The surface this binder covers on Phloem protein 2, from flowering plants (Mesangiospermae), is made mostly of loops that mix aromatic and polar side chains. Beside them run strands bearing several charged residues.

The target sequence is: MIYARGLSITWAKNNSYWQWLTQKDAPSNDAPVEMAELLNVCWLDVHDRFDVSKLSLGTTYEVAFVILMRSSGYGWQIPVNFRLTLPDGTKQEHKENLKEKPRGDWIEIKAGELSTSKHKEGEMEVYMFEHGGHWKSGLVLKGVLIRPKN

The starting design, a helical minibinder of 75 residues, is: ELEEFMEGLEEEDRELVLAFLEALEEGGDLEEYEEFVEGVERLRREGVSPREIFRMFKPQIENYIMLFERKKRRQ

The predicted pose of the binder on its target:
């Protein structure tokens, strides 16, 4: 997993807009990690570039954001964009209505898939964004999960 | 580049962006300044017009300036 501190998050250092939480990621007593909670922004912009050569060859990977939606949050009636751009520039993207997602639990929102049989080098970019000028609050970002599909 | 973005805006909008950048610099929010520039450059490369980029940022810019000015008055 690429944890939130390893991602590019617009406004992440401004505590009027984001706050940083320290929590354990797993019940296995792993070391605590920092997670980013959205306090209030119009410009939701989270991305990362990842060198696909670091992944095992011949495997299809799922790439997903891991988030928790607070019950006290707002602004999620406007769909949020999720995009995976492959090294050849191909874009996989869709919108998610986060208002309809469970609150208070960690959820995975798939951004796309990468085949390391087809894409052996270069960078993929994973992206969660909404730029429409609407105020949003109450999303907790753990990170980006990259895992084998099979 | 930032100058090309600024030249693509109406005068009123350009003035607001300049006030925002001045507030970021005065407040020591240099990383946020760089993030704004990088975001503008990325959107320009994707073909988004300066006017559209400004509309995307405008509410956030206005909010930041308001909060910055409020902090100055408390000092």
């Amino acid at each position: 997993m690429i944890y939130a501190r390893g991602l590019s998050i617009t406004w992440a250092k401004n505590n009027s807009y984001w706050q940083w939480l320290t929590q354990k990621d797993a019940p296995s007593n792993d070391a605590p990690v920092e997670m980013a909670e959205l306090l209030n922004v119009c410009w939701l912009d989270v991305h990362d570039r990842f060198d696909v050569s670091k992944l095992s060859l011949g495997t299809t990977y799922e790439v997903a954001f891991v988030i928790l939606m607070r019950s006290s949050g707002y602004g999620w009636q406007i769909p949020v964009n999720f995009r995976l751009t492959l090294p050849d520039g191909t874009k996989q993207e869709h919108k998610e209505n986060l208002k309809e997602k469970p609150r208070g639990d960690w959820i995975e929102i798939k951004a796309g898939e990468l085949s390391t049989s087809k894409h052996k080098e270069g960078e993929m970019e994973v992206y969660m964004f909404e730029h429409g000028g609407h105020w949003k609050s109450g999303l907790v970002l753990k990170g980006v999960l990259i895992r084998p599909k099979n | 580049e930032l100058e090309e973005f600024m030249e693509g805006l109406e005068e009123e909008d350009r003035e607001l962006v300049l006030a925002f950048l001045e507030a970021l610099e005065e407040g020591g929010d240099l990383e946020e300044y760089e993030e704004f520039v990088e975001g503008v450059e990325r959107l320009r490369r994707e073909g988004v017009s300066p006017r559209e980029i400004f509309r995307m940022f405008k509410p956030q810019i206005e909010n930041y300036i308001m909060l910055f000015e409020r902090k100055k008055r408390r000092q």

Every structure and binding outcome here comes from computation, with nothing measured. In each round a script makes swaps in the best binder so far, called the baseline. Swapped residues always belong to the binder, and target residues are marked as such.

Does swapping Leu43 to Pro and Tyr64 to His strengthen the binder's hold? These residues sit in helices 3 and 4, but the starting design cannot be reliably placed on the target, so their contacts are unknown. No, predicted binding gets weaker, and the placement stays uncertain. Proline may disturb helix 3, though no contacts explain the result.

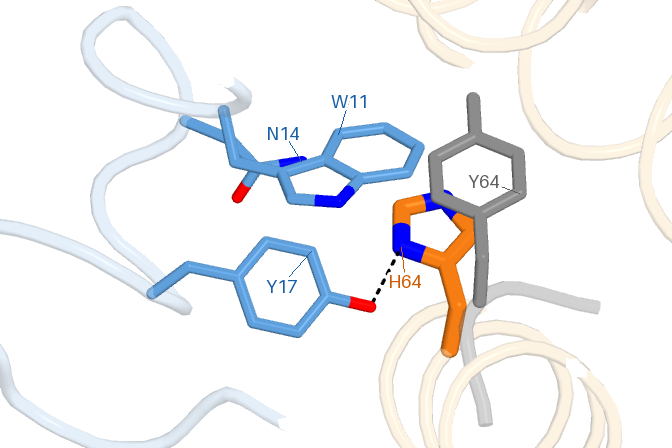
Tyr64 to His, with the old side chain in gray, the new one in orange, and target Trp11, Asn14 and Tyr17 in blue. Each close-up shows one of several predicted models, with close polar atoms joined by dashes; the text follows the consensus of the predictions, so the two can differ.

Is a variant with Phe57 to Lys and Asn63 to Ile, both in helix 4 and without known partners, worth pursuing? No, it is predicted to bind worse. It still finds no clear seat on the target, so neither swap can be blamed.

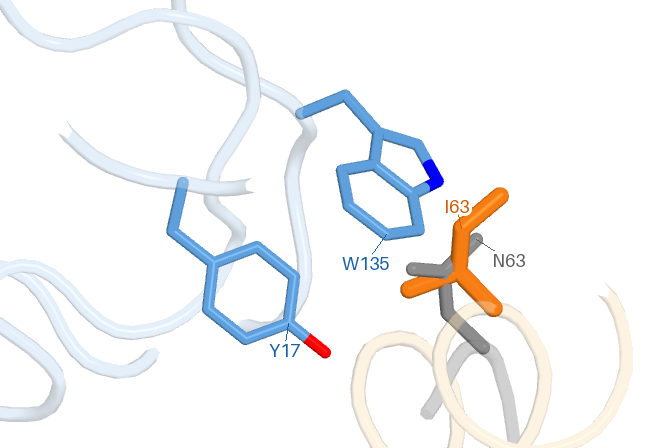
Asn63 to Ile, with target Tyr17 and Trp135.

Do Glu31 to Ala in helix 3, plus Gln60 to Asn and Lys71 to Asn in helix 4, make a better, worse or equivalent binder? A worse one, by prediction. Contacts are uncertain both before and after, leaving the cause unknown. The starting design remains the baseline.

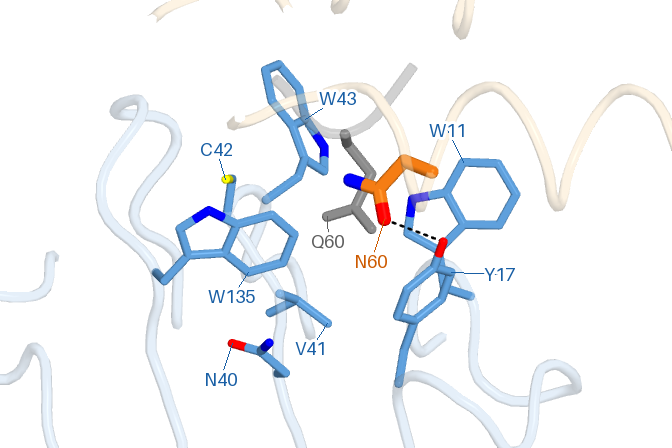
Gln60 to Asn, with target Trp11, Val41, Cys42 and Trp135.

Would Met56 to Ser and Asn63 to Asp, both in helix 4, give the target a stronger partner than this unplaced baseline? Yes, a stronger predicted partner, and both swaps carry forward. The binder now has a definite position. Ser56 rests against target Trp43 and hydrogen-bonds to the backbone of target His131, while Asp63 hydrogen-bonds to target Tyr17 and lies against target Trp135. A small hydroxyl plausibly fits close to a loop, and a carboxylate suits a tyrosine's hydroxyl, but the credit cannot be divided.

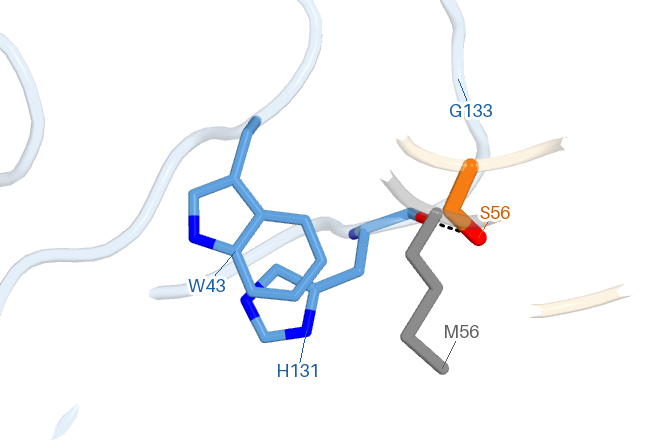
Met56 to Ser, with target Trp43, His131 and Gly133.

Does the binder get better or worse with Phe20 to Leu in helix 2 and Glu32 to Val in helix 3? Both old residues lean on target Trp11. Predicted binding gets worse, and the binder loses its well-defined position. Shorter side chains may cover that tryptophan's broad ring less well.

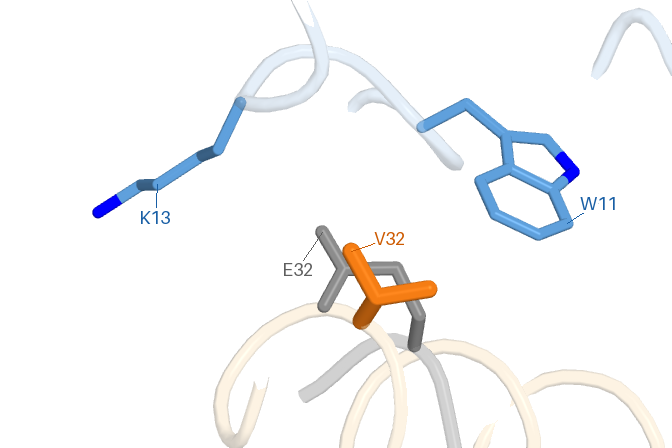
Glu32 to Val, with target Trp11 and Lys13.

Do Glu35 to Gln and Arg44 to Met in helix 3, with Glu52 to Ser in helix 4, strengthen the hold? Only Glu35 has a steady partner, target Thr10. No, modelled binding gets weaker, even though Gln35 hydrogen-bonds to the backbone of target Trp11. The contacts do not explain the loss; removing charges away from the interface might affect the binder itself.

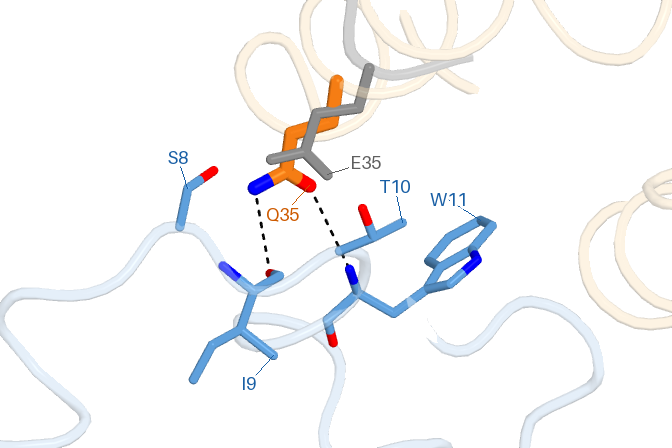
Glu35 to Gln, with target Ile9, Thr10 and Trp11.

Is Glu35 to Val with Phe57 to Trp worth pursuing? Glu35 touches target Thr10, and Phe57 meets target Trp43. Yes, the variant is predicted to bind better and becomes the baseline. Val35 reaches target Thr10 and Trp43, Trp57 stays on target Trp43, and binder Glu32 gains a hydrogen bond to the backbone of target Trp11. Added nonpolar surface may outweigh the contacts lost between binder Arg42 and target Tyr127, and between binder Leu43 and target Trp43.

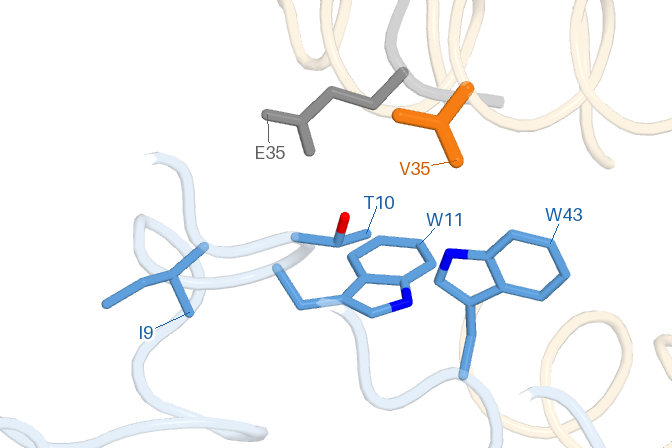
Glu35 to Val, with target Thr10, Trp11 and Trp43.

How do Val35 to Gln, Pro59 to Met and Leu67 to Gln rate: better, worse or equivalent? Val35 touches target Thr10 and Trp43; in helix 4, Pro59 meets target Cys42 and Trp135, and Leu67 meets target Tyr17. Predicted binding is better, and all three swaps enter the baseline.

Gln35 hydrogen-bonds to the backbone of target Ile9 and Trp11, Met59 keeps proline's partners, and Gln67 hydrogen-bonds to target Ser16. Binder Arg42 and Leu43 regain their packing, while binder Glu32 and Gln60 give up hydrogen bonds. Glutamine's amide suits exposed backbone, and methionine may sit more easily in a helix than proline. Since Gln35 also appears in an earlier losing variant, it guarantees no gain by itself.

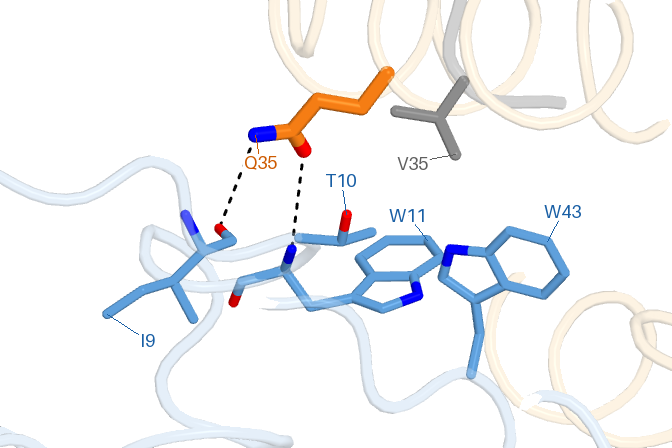
Val35 to Gln, with target Ile9, Thr10, Trp11 and Trp43.

Would Trp57 to Phe and Met59 to Pro give the target a stronger partner? Trp57 now spans target Trp11 and Trp43, and Met59 lies on target Cys42 and Trp135. No, a far weaker one is predicted. Phe57 misses target Trp11, and binder Gln35 loses its bond to target Ile9. Pro59 keeps the old partners and adds target Gly133, so any harm it does may lie in helix shape.

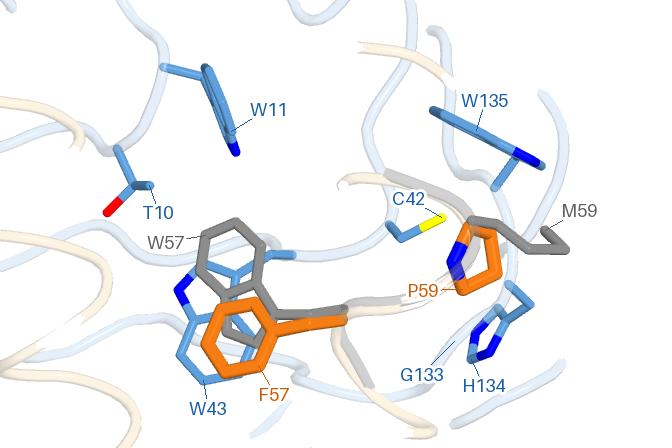
Met59 to Pro and Trp57 to Phe, with target Trp11, Cys42, Trp43 and Trp135.

Do Glu32 to Asp and Met59 to Pro turn this into a better or a worse binder? Glu32 rests on target Trp11, and Met59 on target Cys42 and Trp135. A far worse one, as computed. Both replacements keep those partners, yet binder Gln35 loses its bonds to the target backbone. Proline's return accompanies both of these large losses, which casts suspicion on it without isolating it.

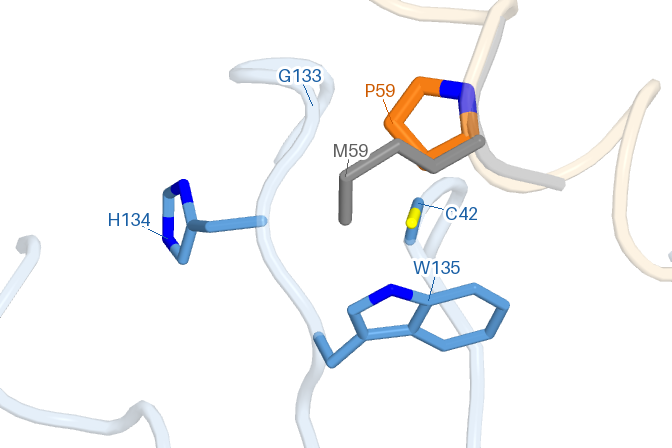
Met59 to Pro, with target Cys42, Gly133, His134 and Trp135.

Do Glu32 to Gln and Glu38 to Asp, both in helix 3, tighten the grip? Glu32 lies against target Trp11, while Glu38 only grazes target His47. No, predicted binding weakens. Asp38 has no lasting contact, and Gln32 gains a hydrogen bond to the backbone of target Trp11 as binder Gln35 loses its bonds to that loop. The glutamines may compete for the same stretch of backbone.

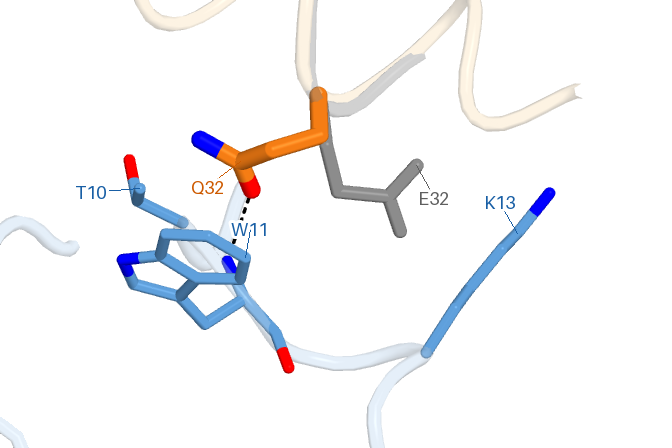
Glu32 to Gln, with target Thr10, Trp11 and Lys13.

Is Trp57 to Arg with Tyr64 to Phe worth taking further? Trp57 bridges target Trp11 and Trp43, while Tyr64 touches target Trp11 and hydrogen-bonds through its own backbone to target Tyr17. No, it is expected to bind far worse. Phe64 preserves those contacts, but Arg57 misses target Trp11, and binder Glu31 loses its salt bridge to target Lys13. A flexible, charged chain is probably a poor substitute for the broad ring, though tyrosine's lost hydroxyl could also matter.

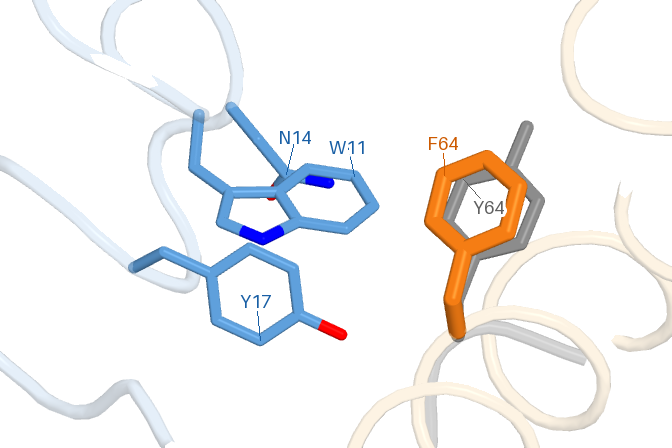
Tyr64 to Phe, with target Trp11, Asn14 and Tyr17.

Is the binder better, worse or equivalent with Gly39 to Asp, Gln60 to Met and Gln67 to Tyr? Gly39, in helix 3, brushes target Trp43. Gln60 nestles among target Trp11, Val41, Cys42 and Trp135, hydrogen-bonding to that cysteine's backbone, and Gln67 bonds to target Ser16. It is far worse in the prediction, with no reliable placement left. Crowding a charge against a tryptophan or removing either amide could be responsible.

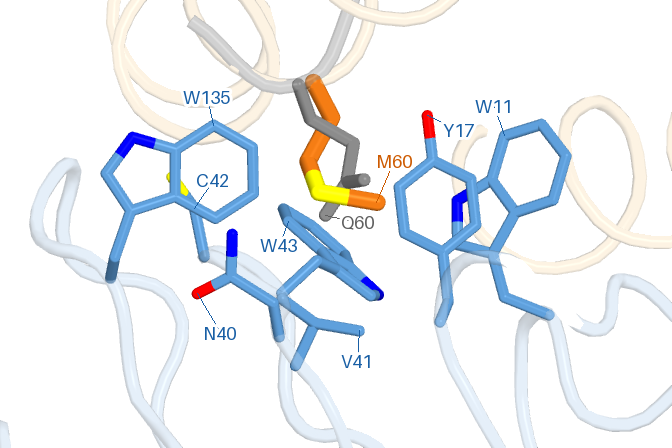
Gln60 to Met, with target Trp11, Val41, Cys42 and Trp135.

Does the target gain a stronger partner from Glu31 to Asp and Tyr64 to Met? Glu31 pairs with target Lys13, and Tyr64 contacts target Trp11 and Tyr17. No, the modelled partner is much weaker. Asp31 keeps the salt bridge, and Met64 touches both target rings but lacks the backbone hydrogen bond. Binder Phe20 also leaves target Trp11. Despite new hydrogen bonds elsewhere, losing aromatic cover there may be costly.

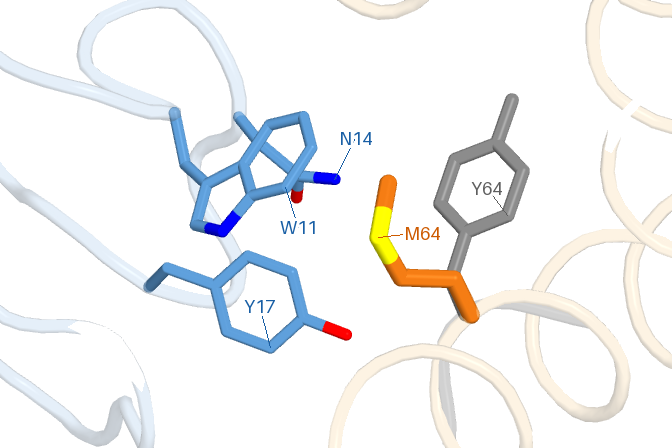
Tyr64 to Met, with target Trp11, Asn14 and Tyr17.

Do Gly39 to Tyr and Trp57 to Tyr leave the binder better or worse? Gly39 scarcely reaches target Trp43, while Trp57 covers it and target Trp11. Far worse, by prediction. Both tyrosines meet target Trp43, and Tyr57 also touches and hydrogen-bonds to target Trp11, but binder Gln35 lets go of target Ile9. The contacts hardly explain so large a loss; bulk replacing glycine might shift helix 3.

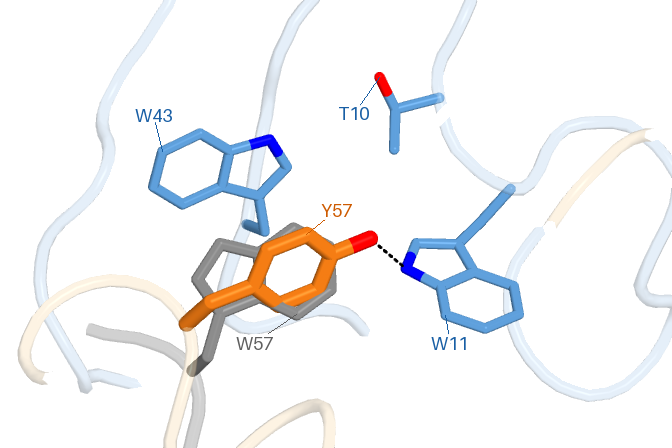
Trp57 to Tyr, with target Thr10, Trp11 and Trp43.

Do Gln60 to Phe and Tyr64 to Val strengthen binding? Gln60 bonds to the backbone of target Cys42, and Tyr64 engages target Trp11 and Tyr17. No, computed binding gets much weaker. Phe60 spreads onto target Tyr17 and Trp43, and Val64 still touches target Trp11, but neither position keeps its hydrogen bond. Wider packing apparently cannot make up for the lost polar contacts and tyrosine ring.

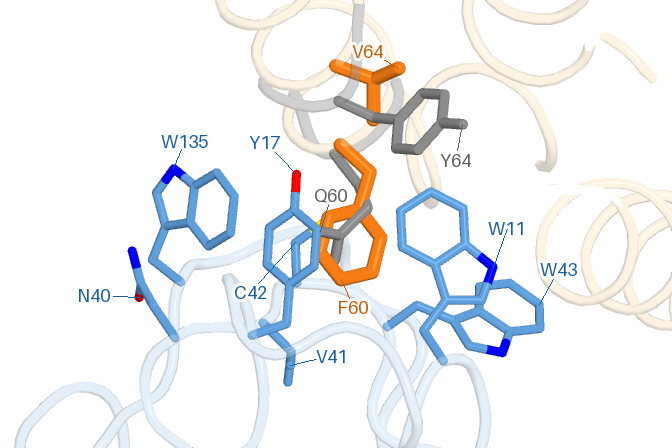
Gln60 to Phe and Tyr64 to Val, with target Trp11, Tyr17, Cys42 and Trp43.

Is a variant with Glu31 to Arg, Gln35 to Thr and Gln67 to Asn worth pursuing? On the target, the old residues engage Lys13, the backbone of Ile9 and Trp11, and Ser16, respectively. No, it is predicted to bind far worse. Arg31 loses the salt bridge, Thr35 bonds to target Thr10 instead, and Asn67 only skims target Ser16 and Tyr17. Binder Trp57 also slips off target Trp11. Reversed charge and shorter reach may both contribute.

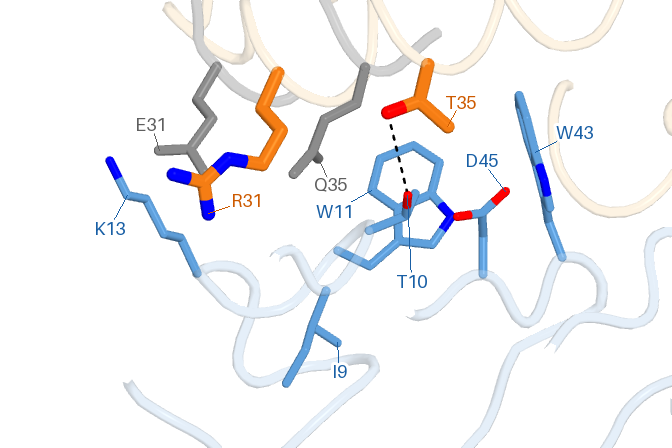
Gln35 to Thr and Glu31 to Arg, with target Ile9, Thr10, Trp11 and Lys13.

How do Glu41 to Asp and Leu43 to Val, in helix 3, compare with the baseline: better, worse or equivalent? Glu41 has no steady partner, and Leu43 leans on target Trp43. Predicted binding is better, and both swaps are kept. Asp41 remains clear of the target and Val43 meets the same ring, so the contacts leave the gain unexplained. The smaller valine may fit more comfortably.

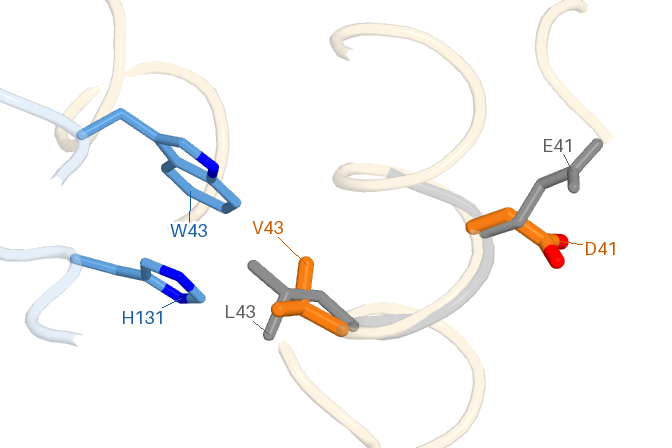
Leu43 to Val and Glu41 to Asp, with target Trp43 and His131.

Would Arg42 to Tyr, Trp57 to Leu and Met59 to Tyr make a stronger partner? Arg42, in helix 3, pairs with target Glu125 and rests on target Tyr127, near the like-charged target Arg49. Trp57 spans target Trp11 and Trp43, and Met59 meets target Cys42, His134 and Trp135. No, a far weaker partner is predicted. Tyr42 trades the salt bridge for contacts with target Arg83 and Phe129, Leu57 keeps only target Trp43, and Tyr59 only target Trp135. Binder Gln35 also loses its bonds to the target backbone, so several losses probably add up.

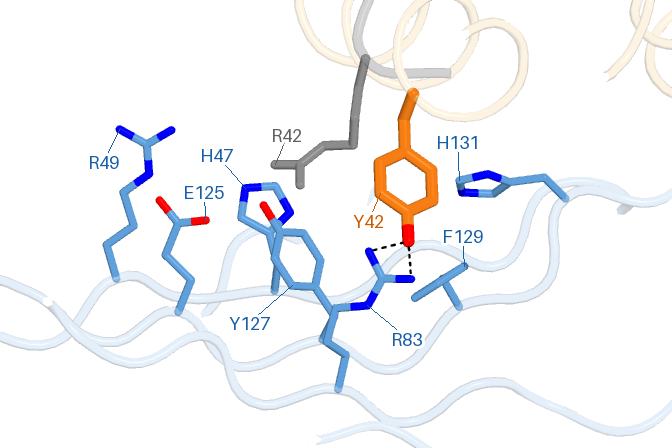
Arg42 to Tyr, with target Arg49, Arg83, Glu125, Tyr127 and Phe129.

The best design overall carries Glu35 to Gln, Glu41 to Asp, Leu43 to Val, Met56 to Ser, Phe57 to Trp, Pro59 to Met, Asn63 to Asp and Leu67 to Gln. It is predicted to bind far better than the start, with a confidently modelled interface.

Its sequence is: ELEEFMEGLEEEDRELVLAFLEALEEGGDLEEYEQFVEGVDRVRREGVSPREIFRSWKMQIEDYIMQFERKKRRQ

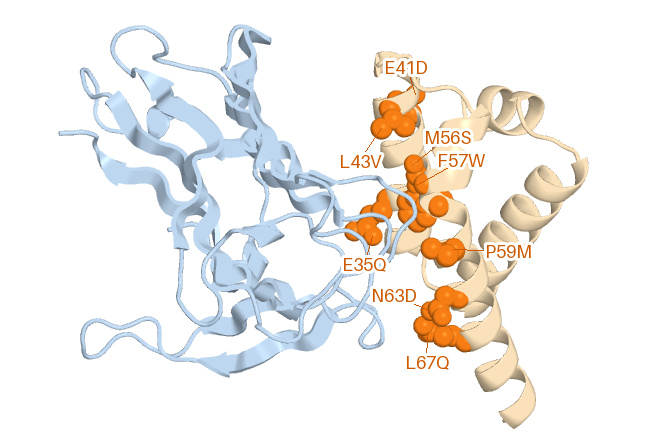
The whole final complex, with the target pale blue, the binder pale orange, and side chains that differ from the start as orange spheres.

The predictions favor a binder that surrounds target Trp11 and Trp43 with closely fitting side chains, mainly from helices 3 and 4. Binder Trp57 spans both rings, with aromatic Phe20 and Tyr64 on the first and compact Val43 and Ser56 on the second. Flexible Met59 covers target Cys42, His134 and Trp135.

Around that packing, they favor polar groups that reach the target's loops: glutamines at binder positions 35 and 60 and serine at 56 for exposed backbone, with aspartate at 63 and glutamine at 67 by target Ser16 and Tyr17. Binder Glu31, Arg42 and Glu46 supply opposite charges to target Lys13, Glu125 and Arg83, respectively.

In the binder, the predictions discourage replacing Trp57, Gln60 or Tyr64, restoring proline at 59, adding bulk or charge at 39, and reversing the charge at 31. Many losing variants also loosen Gln35 from the target backbone without changing that residue, so a new contact needs weighing against what it displaces. Because the swaps all come in groups, each of these preferences remains an inference.